# A helical minibinder against a sponge death domain protein

The starting design was a 77-residue minibinder with two helices, both resting against a death domain-containing protein from Amphimedon queenslandica. All complexes described here were modeled, and their binding outcomes are predictions rather than measurements.

Target sequence: MAFHLQVTPILSGRTLNIRDLNEVIALLERHHYSKASYHQLGLCLKVSHNTLESITKDYRDVLPCFRECLVSWLRKADGVETPTMDTLIAALRGIGENAVADGIDEEKQIYNNLPRSEIMSQDRLTTTPTLEVNEDHPNQPTIL

Starting design: SSEEKEELIKEIARLKKRLQNAFQYAVDLMREKRKLKKDPNDPKNKEKIKAIEKEIKEVKKEIVKLMQKIEKLAEQL

The predicted pose of the binder on its target:
């Protein structure tokens, strides 16, 4: 289950959910986010104060608290603010983690500007044969 | 077979690690380019910037290939 969730470790351009938890953590870690600030991050991600208080009370260590904060954010499906990479970047800037936000934003820009490596089908039809030639979903790379 | 599935899972994990490393490498190259652009008095920086831009282009191609390979292996599970 979890490894199918991460078949494409791309977070840009889509709604995030709990299946993306480990990739979100990995993203923050490679950009040197300080997990001790999870409470402030959670507030900027619109995790309620009461939820963050409960997390701090229920978990002693920074790592479990940080993970549970992200879980609460990714499970937030009320429709007020959709969990996205942009929401994460904005929250990081809101708590003063501008270097982390800049690094993540640069990864997003790299992803958005990835070259097309797919060659259009040579079998005459321009719309249908491209999808059938490779058997791959051609829109997965372009969602970004 | 379960042995074949286990090997696919391990290969996908190795490729995901390489993909993360490739993204980080591309970010590091962009940071280096930004540093060089802050020193306009060194004409050698213009040559270094061109080399970095070429390297970023190649890393982006590698990222796409890794993503496609991971997707194809995952379909076999």
């Amino acid at each position: 289950m979890a490894f199918h969730l991460q078949v494409t470790p791309i977070l840009s351009g889509r709604t995030l959910n709990i299946r993306d938890l480990n990739e979100v953590i990995a993203l923050l870690e490679r950009h040197h986010y300080s997990k001790a600030s999870y409470h402030q991050l959670g507030l900027c991600l619109k995790v309620s104060h009461n939820t963050l208080e409960s997390i701090t009370k229920d978990y002693r260590d920074v790592l479990p608290c940080f993970r549970e904060c992200l879980v609460s954010w990714l499970r937030k499906a009320d429709g007020v603010e959709t969990p996205t990479m942009d929401t994460l970047i904005a929250a990081l800037r809101g708590i003063g983690e501008n270097a982390v936000a800049d690094g993540i934003d640069e990864e997003k820009q790299i992803y958005n500007n990835l070259p097309r490596s797919e060659i259009m089908s040579q079998d005459r039809l321009t719309t249908t044969p491209t999808l059938e030639v490779n058997e791959d979903h051609p829109n997965q790379p372009t969602i970004l | 077979s379960s042995e074949e599935k286990e090997e696919l899972i391990k290969e996908i994990a190795r490729l995901k690690k390489r993909l993360q490393n490739a993204f980080q490498y591309a970010v590091d190259l962009m940071r280096e380019k930004r540093k060089l652009k802050k020193d306009p008095n060194d004409p050698k920086n213009k040559e270094k910037i061109k080399a970095i831009e070429k390297e970023i282009k190649e890393v982006k191609k590698e990222i796409v290939k890794l993503m496609q390979k991971i997707e194809k292996l995952a379909e076999q599970l």

On the binder's first helix, Lys16 and Leu19 met the target's Gln6, Val7 and Pro9, while Phe23, Ala26 and Met30 gathered around target Ile110. The second helix covered target Tyr111, Leu114 and Pro115. This design was the current lead at the outset, and each later design was built from the lead and compared with it.

## Phe19, Ile30 and Val77

The first design had phenylalanine in place of Leu19, isoleucine in place of Met30 and valine in place of Leu77. The original residues lay against target Pro9, Ile110 and Phe3, respectively. Predicted binding was weaker, and the model could not place the binder reliably. All three remained hydrophobic, so altered shape may have been the problem.

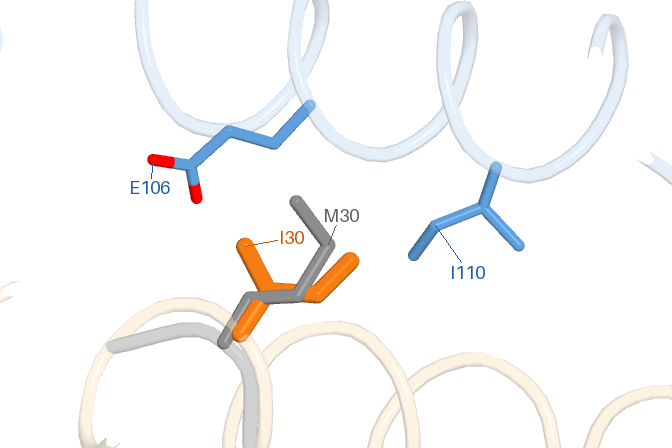
Isoleucine in place of Met30, overlaid on the earlier pose, with the old side chain gray, the new one orange and target Glu106 and Ile110 blue. Each close-up shows one of several predicted models, with close polar atoms joined by dashes; a bond that most other predictions lack is treated as absent in the text.

## Asn23, Phe75 and Met77

Asparagine went in place of Phe23, phenylalanine in place of Glu75 and methionine in place of Leu77. Phe23 had touched target Ile110 and Tyr111, Leu77 had touched target Phe3, and Glu75 had no regular partner. The prediction was about level, so the lead stayed. Asn23 hydrogen-bonded to target Tyr111 and Met77 met target His4. As the binder shifted, new contacts with target Arg30 and His32 may have offset lost packing on Ile110 and Leu114.

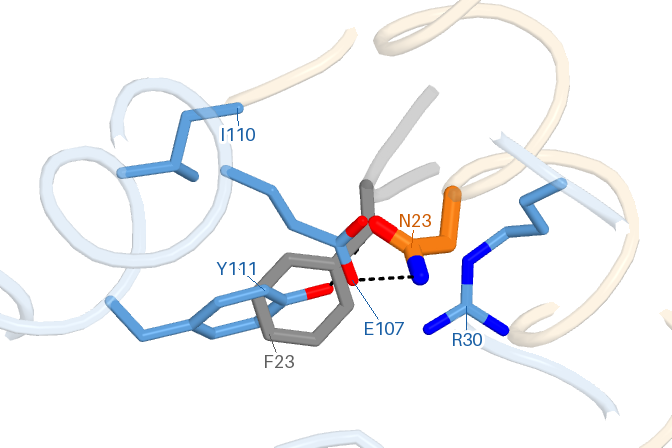
Asparagine in place of Phe23, with target Arg30, Glu107, Ile110 and Tyr111.

## Glu31, Gln34 and His72

This design put glutamate in place of Arg31, glutamine in place of Arg34 and histidine in place of Lys72. Arg31 had grazed target Glu106 and Arg34 had formed a salt bridge with it; Lys72 was free. The design came out behind in the prediction, with an uncertain pose. Removing two positive charges and adding a negative one beside that glutamate was a plausible cause.

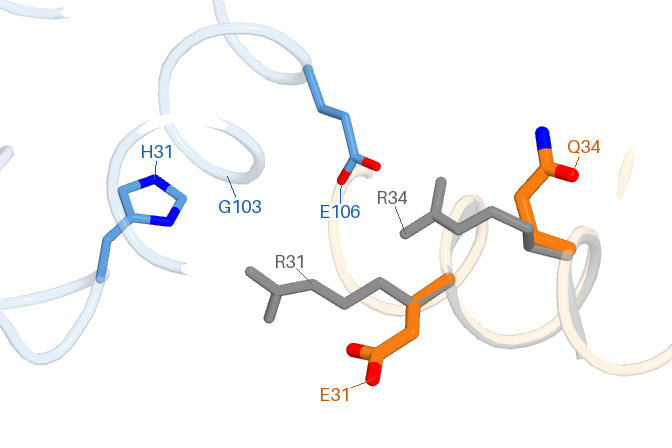
Glutamate in place of Arg31 and glutamine in place of Arg34, overlaid near target His31, Gly103 and Glu106.

## Leu23, Ile24 and Glu27

The mutations were leucine in place of Phe23, isoleucine in place of Gln24 and glutamate in place of Val27. Besides Phe23's contacts with target Ile110 and Tyr111, Gln24 had brushed target Arg30 and His31, and Val27 had rested on target His31 and Glu107. The design was predicted to bind more weakly, and no dependable arrangement emerged. Glu27 may have been repelled by target Glu107, though it was not tested alone.

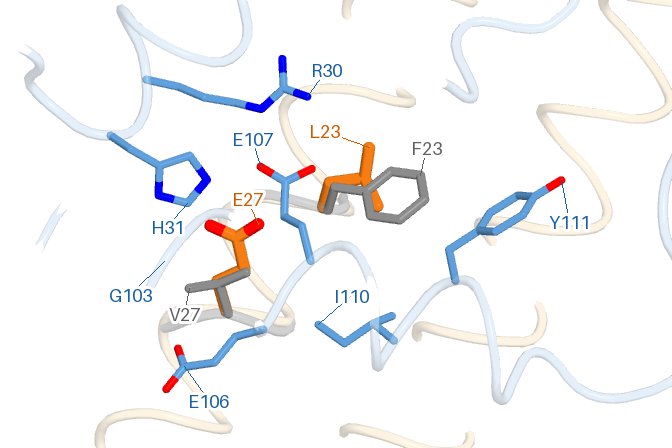
Leucine in place of Phe23 and glutamate in place of Val27, overlaid near target His31, Glu107, Ile110 and Tyr111.

## Tyr23

Tyrosine in place of Phe23 added a hydroxyl to the ring lying on target Ile110 and Tyr111. Predicted binding was weaker, with the binder's position unresolved. Since the smaller, polar asparagine had been tolerated alongside other mutations, the extra length may have mattered more than polarity.

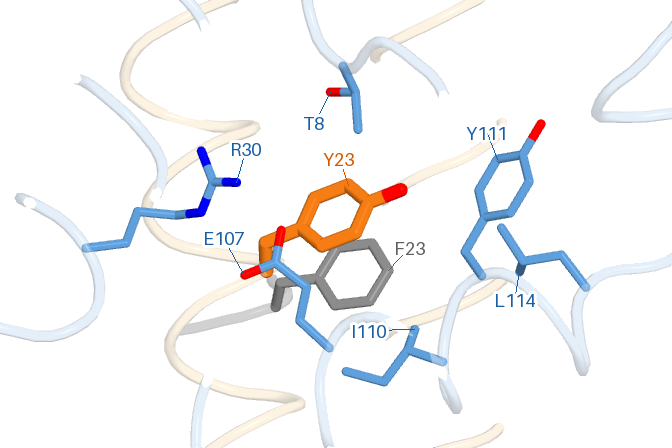
Tyrosine in place of Phe23, with target Arg30, Glu107, Ile110 and Tyr111.

## Asp20, Val30 and Leu63

Next came aspartate in place of Gln20, valine in place of Met30 and leucine in place of Ile63. Gln20 had only skimmed target Glu23, while Met30 and Ile63 sat on target Ile110 and Leu114. This combination fell behind in the prediction and gave no trustworthy pose. Aspartate may have repelled target Glu23, or valine may have lacked methionine's reach.

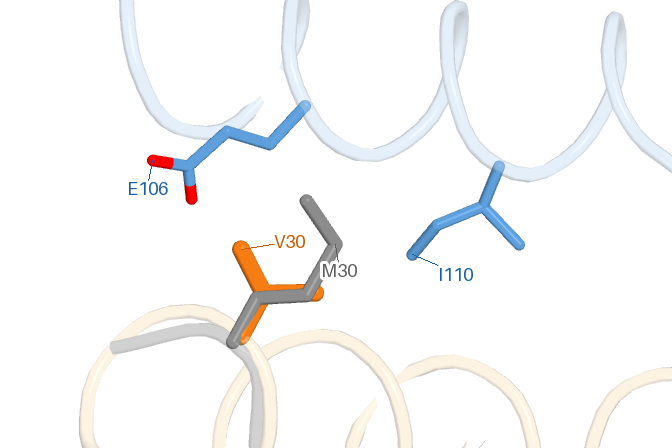
Valine in place of Met30, overlaid near target Glu106 and Ile110.

## Tyr20

The sole mutation was tyrosine in place of Gln20, the first-helix residue that just reached target Glu23. It came out ahead in the prediction and became the current lead. Tyr20 hydrogen-bonded to target Glu23 and lay against target Arg30, and in the adjusted pose binder Lys16 gained a salt bridge to Glu23. Tyrosine probably suited the site by offering both a hydrogen-bond donor for the acid and a flat ring for the arginine.

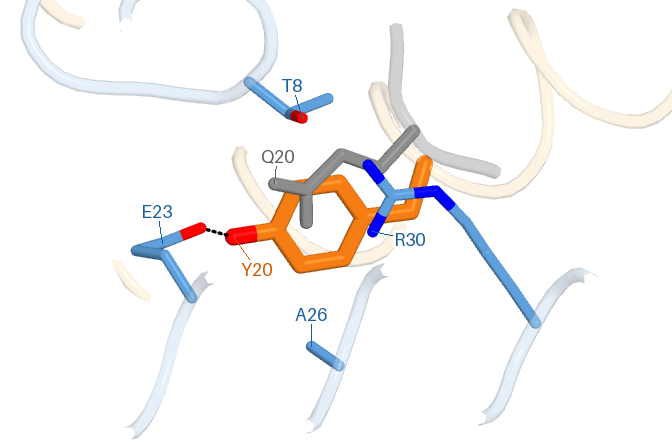
Tyrosine in place of Gln20, with target Thr8, Glu23, Ala26 and Arg30.

## Ile27, Lys62 and Arg65

This design carried isoleucine in place of Val27, lysine in place of Glu62 and arginine in place of Lys65. Val27 now lay against target Glu106 and Glu107; the other two, on the second helix, had no lasting contacts. Predicted binding was much stronger, and all three mutations were carried forward.

Ile27 kept the same partners, and Lys62 and Arg65 found none. The binder moved, gaining a hydrogen bond from its Gln68 to the backbone of target Ile119 while losing some packing on target Val7 and Ile110. Fuller packing at position 27 or added positive charge may have helped, but the contacts did not explain so large a gain.

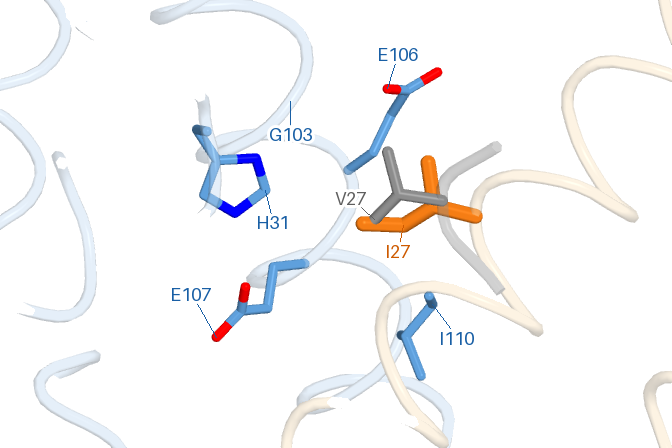
Isoleucine in place of Val27, with target His31, Gly103, Glu106, Glu107 and Ile110.

## Asp6, Val12 and Ile26

Aspartate was introduced in place of Glu6, valine in place of Ile12 and isoleucine in place of Ala26. Only Ala26 had a consistent partner, target Ile110. The design was predicted to bind more weakly. Ile26 still touched that residue, but the pose changed and the bond from binder Gln68 to target Ile119 disappeared. The bulkier side chain may have nudged the binder aside.

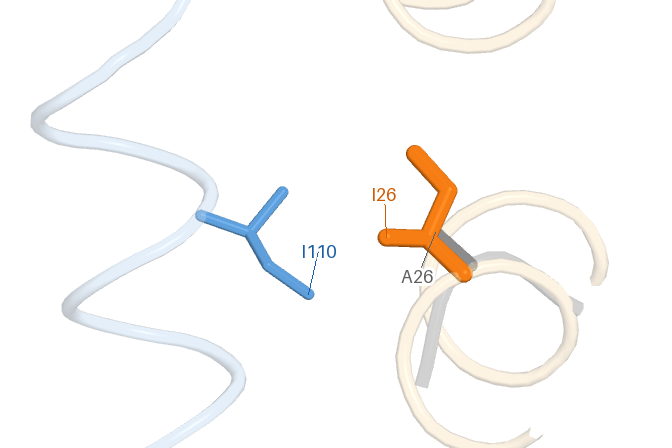
Isoleucine in place of Ala26 beside target Ile110, with the old binder overlaid on the new pose.

## Gly16, Phe20 and Lys31

The mutations were glycine in place of Lys16, phenylalanine in place of Tyr20 and lysine in place of Arg31. Lys16 and Tyr20 had both bonded to target Glu23, and Arg31 now formed a salt bridge with target Glu106. The design came out far behind in the prediction, without a credible pose. Losing both partners of target Glu23 was a likely reason, and glycine also tends to destabilize helices.

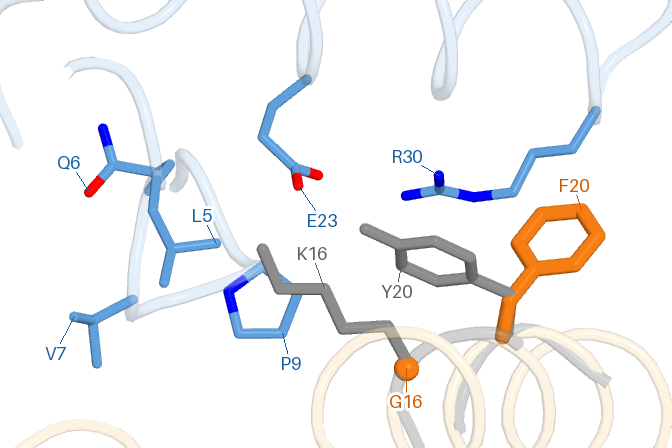
Glycine in place of Lys16 and phenylalanine in place of Tyr20, overlaid near target Val7, Pro9, Glu23 and Arg30.

## Tyr61, Leu67 and Gln69

The second helix received tyrosine in place of Lys61, leucine in place of Met67 and glutamine in place of Lys69. Met67 had touched target Tyr111 and Leu114, while neither lysine was engaged. This design was predicted to bind more tightly and took over as the current lead. In a shifted pose, Tyr61 lay on target Pro115 and Glu118, Leu67 kept only Tyr111, and Gln69 stayed free. Aromatic rings pack well against proline, so Tyr61 may have contributed, although no design isolated it.

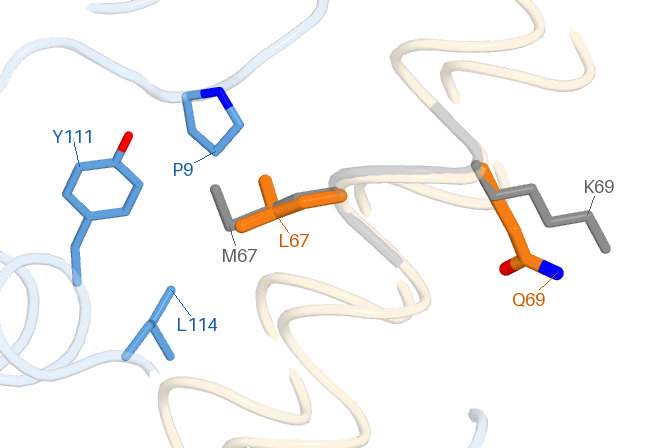
Leucine in place of Met67 and glutamine in place of Lys69, with target Pro9, Tyr111 and Leu114.

## Tyr23, Ile60 and Ala64

Tyrosine in place of Phe23 was combined with isoleucine in place of Lys60 and alanine in place of Val64. Phe23 had contacted target Glu107, Ile110 and Tyr111; the other two had covered target Leu114, with Lys60 also reaching Pro115. Predicted binding was far weaker, and the placement was uncertain. Tyr23, already unfavorable alone, was a reasonable suspect.

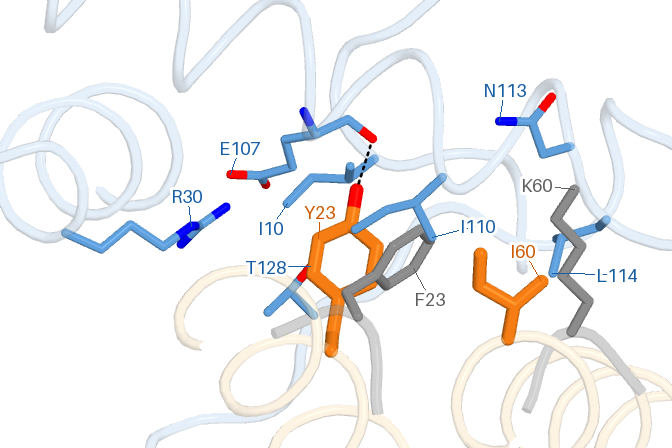
Tyrosine in place of Phe23 and isoleucine in place of Lys60, with target Glu107, Ile110 and Leu114.

## Asp31

A single mutation put aspartate in place of Arg31, which had packed and formed a salt bridge with target Glu106. The design fell far behind in the prediction, and the model found no convincing complex. A short acid probably turned attraction into repulsion, consistent with the earlier Glu31 design.

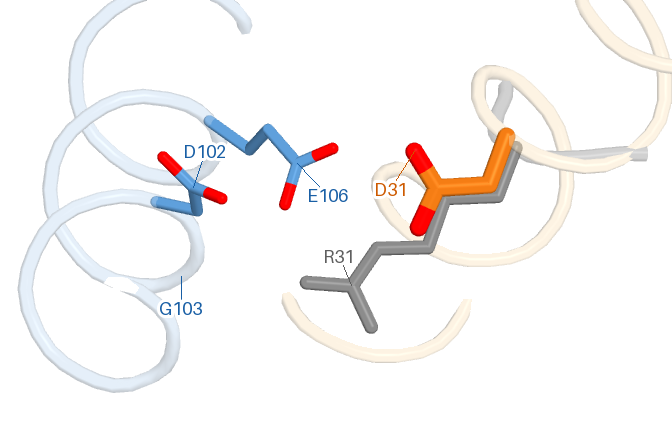
Aspartate in place of Arg31, overlaid near target Asp102, Gly103 and Glu106.

## Lys18, Ala64 and Arg68

This design had lysine in place of Arg18, alanine in place of Val64 and arginine in place of Gln68. Arg18 had formed a salt bridge with target Glu135, Val64 had touched target Leu114, and Gln68 now only grazed target Ile119. Predicted binding was essentially unchanged, and the lead stood. Lys18 lost the bridge, Ala64 met target Pro115 and Glu118, and Arg68 brushed Glu118. In the new pose, binder Phe23 also left target Tyr111. The lost contacts were apparently dispensable or compensated.

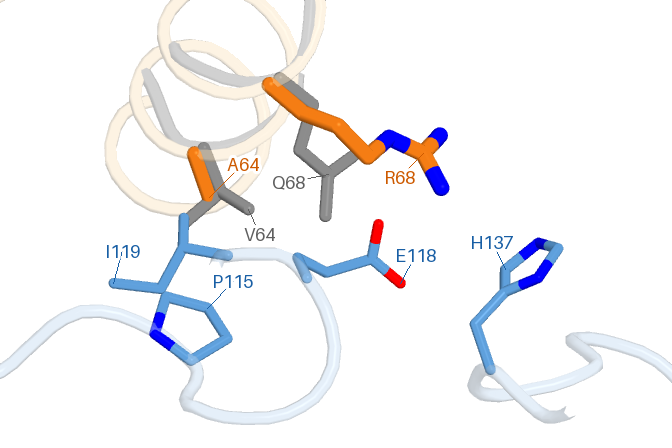
Alanine in place of Val64 and arginine in place of Gln68, with target Pro115, Glu118 and Ile119.

## Glu5, Tyr23 and Ile60

Glutamate in place of Lys5, which had no target partner, accompanied tyrosine in place of Phe23 and isoleucine in place of Lys60. The latter two had covered the target's Ile110 and Leu114 patches. The design was predicted to bind much more weakly. Tyr23 hydrogen-bonded to target Arg30 and kept Glu107 but left Ile110 and Tyr111. Ile60 touched target Ile110 and Leu114, and binder Tyr20 lost target Pro9. The new bond seemingly did not repay the displaced packing.

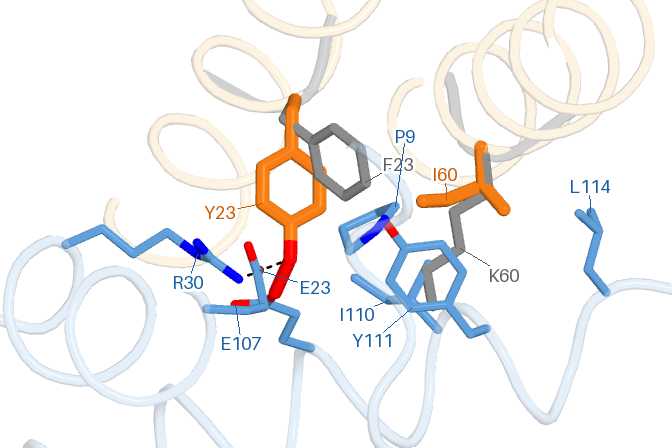
Tyrosine in place of Phe23 and isoleucine in place of Lys60, with target Arg30, Ile110, Tyr111 and Leu114.

## Val12, Met19 and Arg62

The mutations were valine in place of Ile12, methionine in place of Leu19 and arginine in place of Lys62, residues that touched target Val7, Pro9 and Asn134 in the current lead. The prediction hardly moved, and none was kept. Met19 preserved the Pro9 contact, while Val12 and Arg62 only skimmed target Leu5 and Glu135. Retaining each side chain's character probably made the exchanges tolerable.

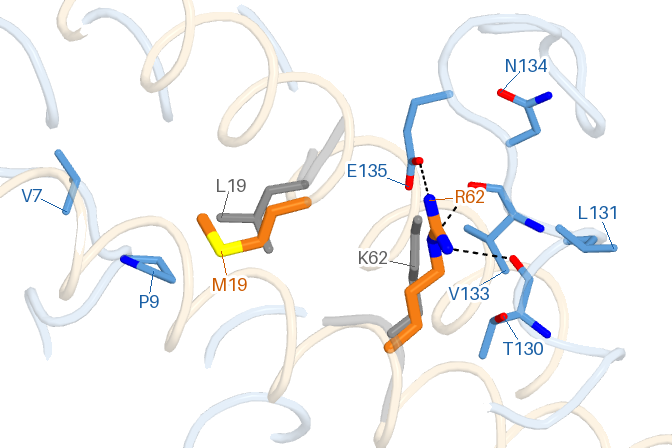
Methionine in place of Leu19 and arginine in place of Lys62, with target Pro9, Asn134 and Glu135.

## Arg68

Arginine in place of Gln68, which lay at the edge of target Ile119, was tested alone. It finished about even with the current lead in the prediction and was not adopted. Arg68 made glancing contact with target Glu118 and Met120 but no salt bridge, suggesting that a nearby opposite charge was not enough.

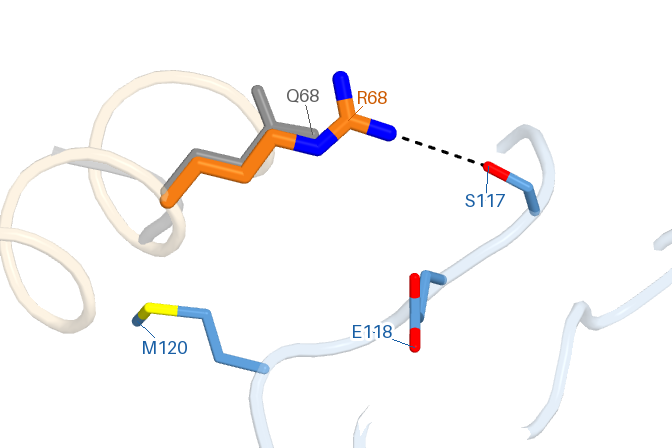
Arginine in place of Gln68, with target Ser117, Glu118 and Met120.

## Asp16, Leu74 and Ser77

Aspartate went in place of Lys16, leucine in place of Ala74 and serine in place of Leu77. Lys16 had bonded to target Glu23 and the backbone of Gln6 and Val7. Ala74 had rested on target His4 and Val7, and Leu77 was by now free. Predicted binding was much weaker. Asp16 bonded instead to target Phe3 and His4, Leu74 scarcely reached His4, and binder Leu19 and Tyr20 left target Pro9. Tyr20 also lost its bond to target Glu23, so the charge reversal may have dislodged this whole cluster.

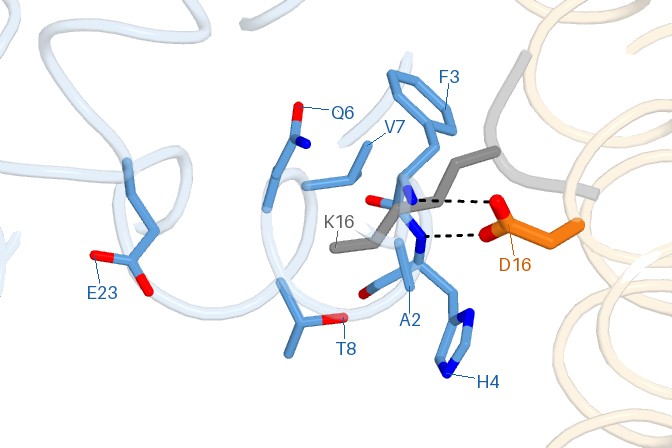
Aspartate in place of Lys16, with target Phe3, His4, Gln6, Val7 and Glu23.

## Ala55, Asn61 and Tyr67

This design put alanine in place of Glu55, asparagine in place of Tyr61 and tyrosine in place of Leu67. Glu55 had no partner, Tyr61 had covered target Pro115 and Glu118, and Leu67 had met target Tyr111. It came out far behind in the prediction, with no reliable placement. Lost packing at position 61, crowding at 67, or both could have been responsible.

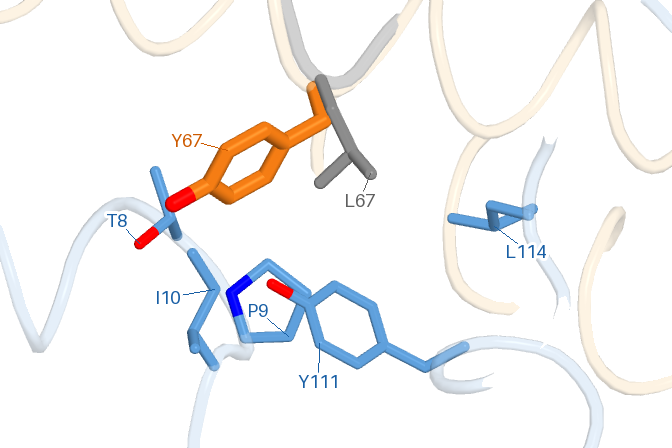
Tyrosine in place of Leu67, overlaid near target Pro9, Tyr111 and Leu114.

## The final design and what the predictions favored

The best design was the one that introduced Tyr61, Leu67 and Gln69, on top of Tyr20, Ile27, Lys62 and Arg65. It was predicted to bind far more tightly than the start, with a confidently modeled interface.

Final design: SSEEKEELIKEIARLKKRLYNAFQYAIDLMREKRKLKKDPNDPKNKEKIKAIEKEIKEVKYKIVRLLQQIEKLAEQL

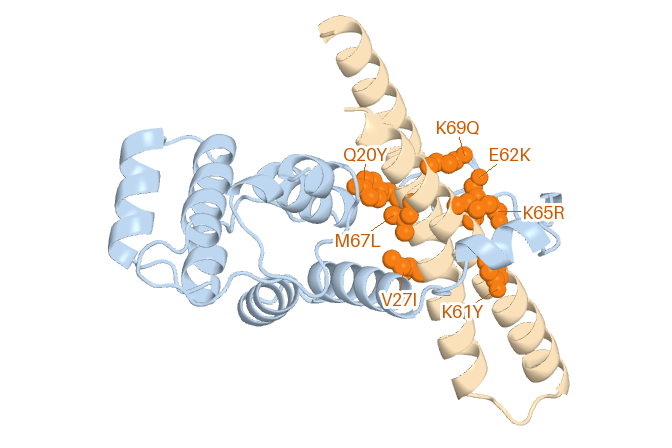
The final complex, with the target pale blue, the binder pale orange and side chains that differ from the start as orange spheres.

The predictions favored a hydrophobic center flanked by partners for the target's acids. At one end, binder Lys16 and Tyr20 supplied a positive charge and a hydrogen-bonding ring for target Glu23. At the other, binder Arg31 and Arg34 paired with target Glu106. Single mutations directly supported Tyr20 and Arg31.

Between them, binder Phe23, a small Ala26 and a flexible Met30 covered target Ile110, with Ile27 alongside and leucine or methionine at 19 on target Pro9. On the second helix, the favored arrangement had Lys60, Ile63 and Val64 on target Leu114, an aromatic Tyr61 on Pro115 and an aliphatic Leu67 on Tyr111. These preferences were less certain because they came from combined mutations. Binder positions 12, 18, 62, 64 and 68 tolerated some change.

The clearest things to avoid, according to the predictions, were tyrosine at binder position 23 and an acid at 31. Designs with acids at 16, 20 or 27, branched replacements for Met30, or added bulk at 26 or 67 also fell behind, though always with other mutations present.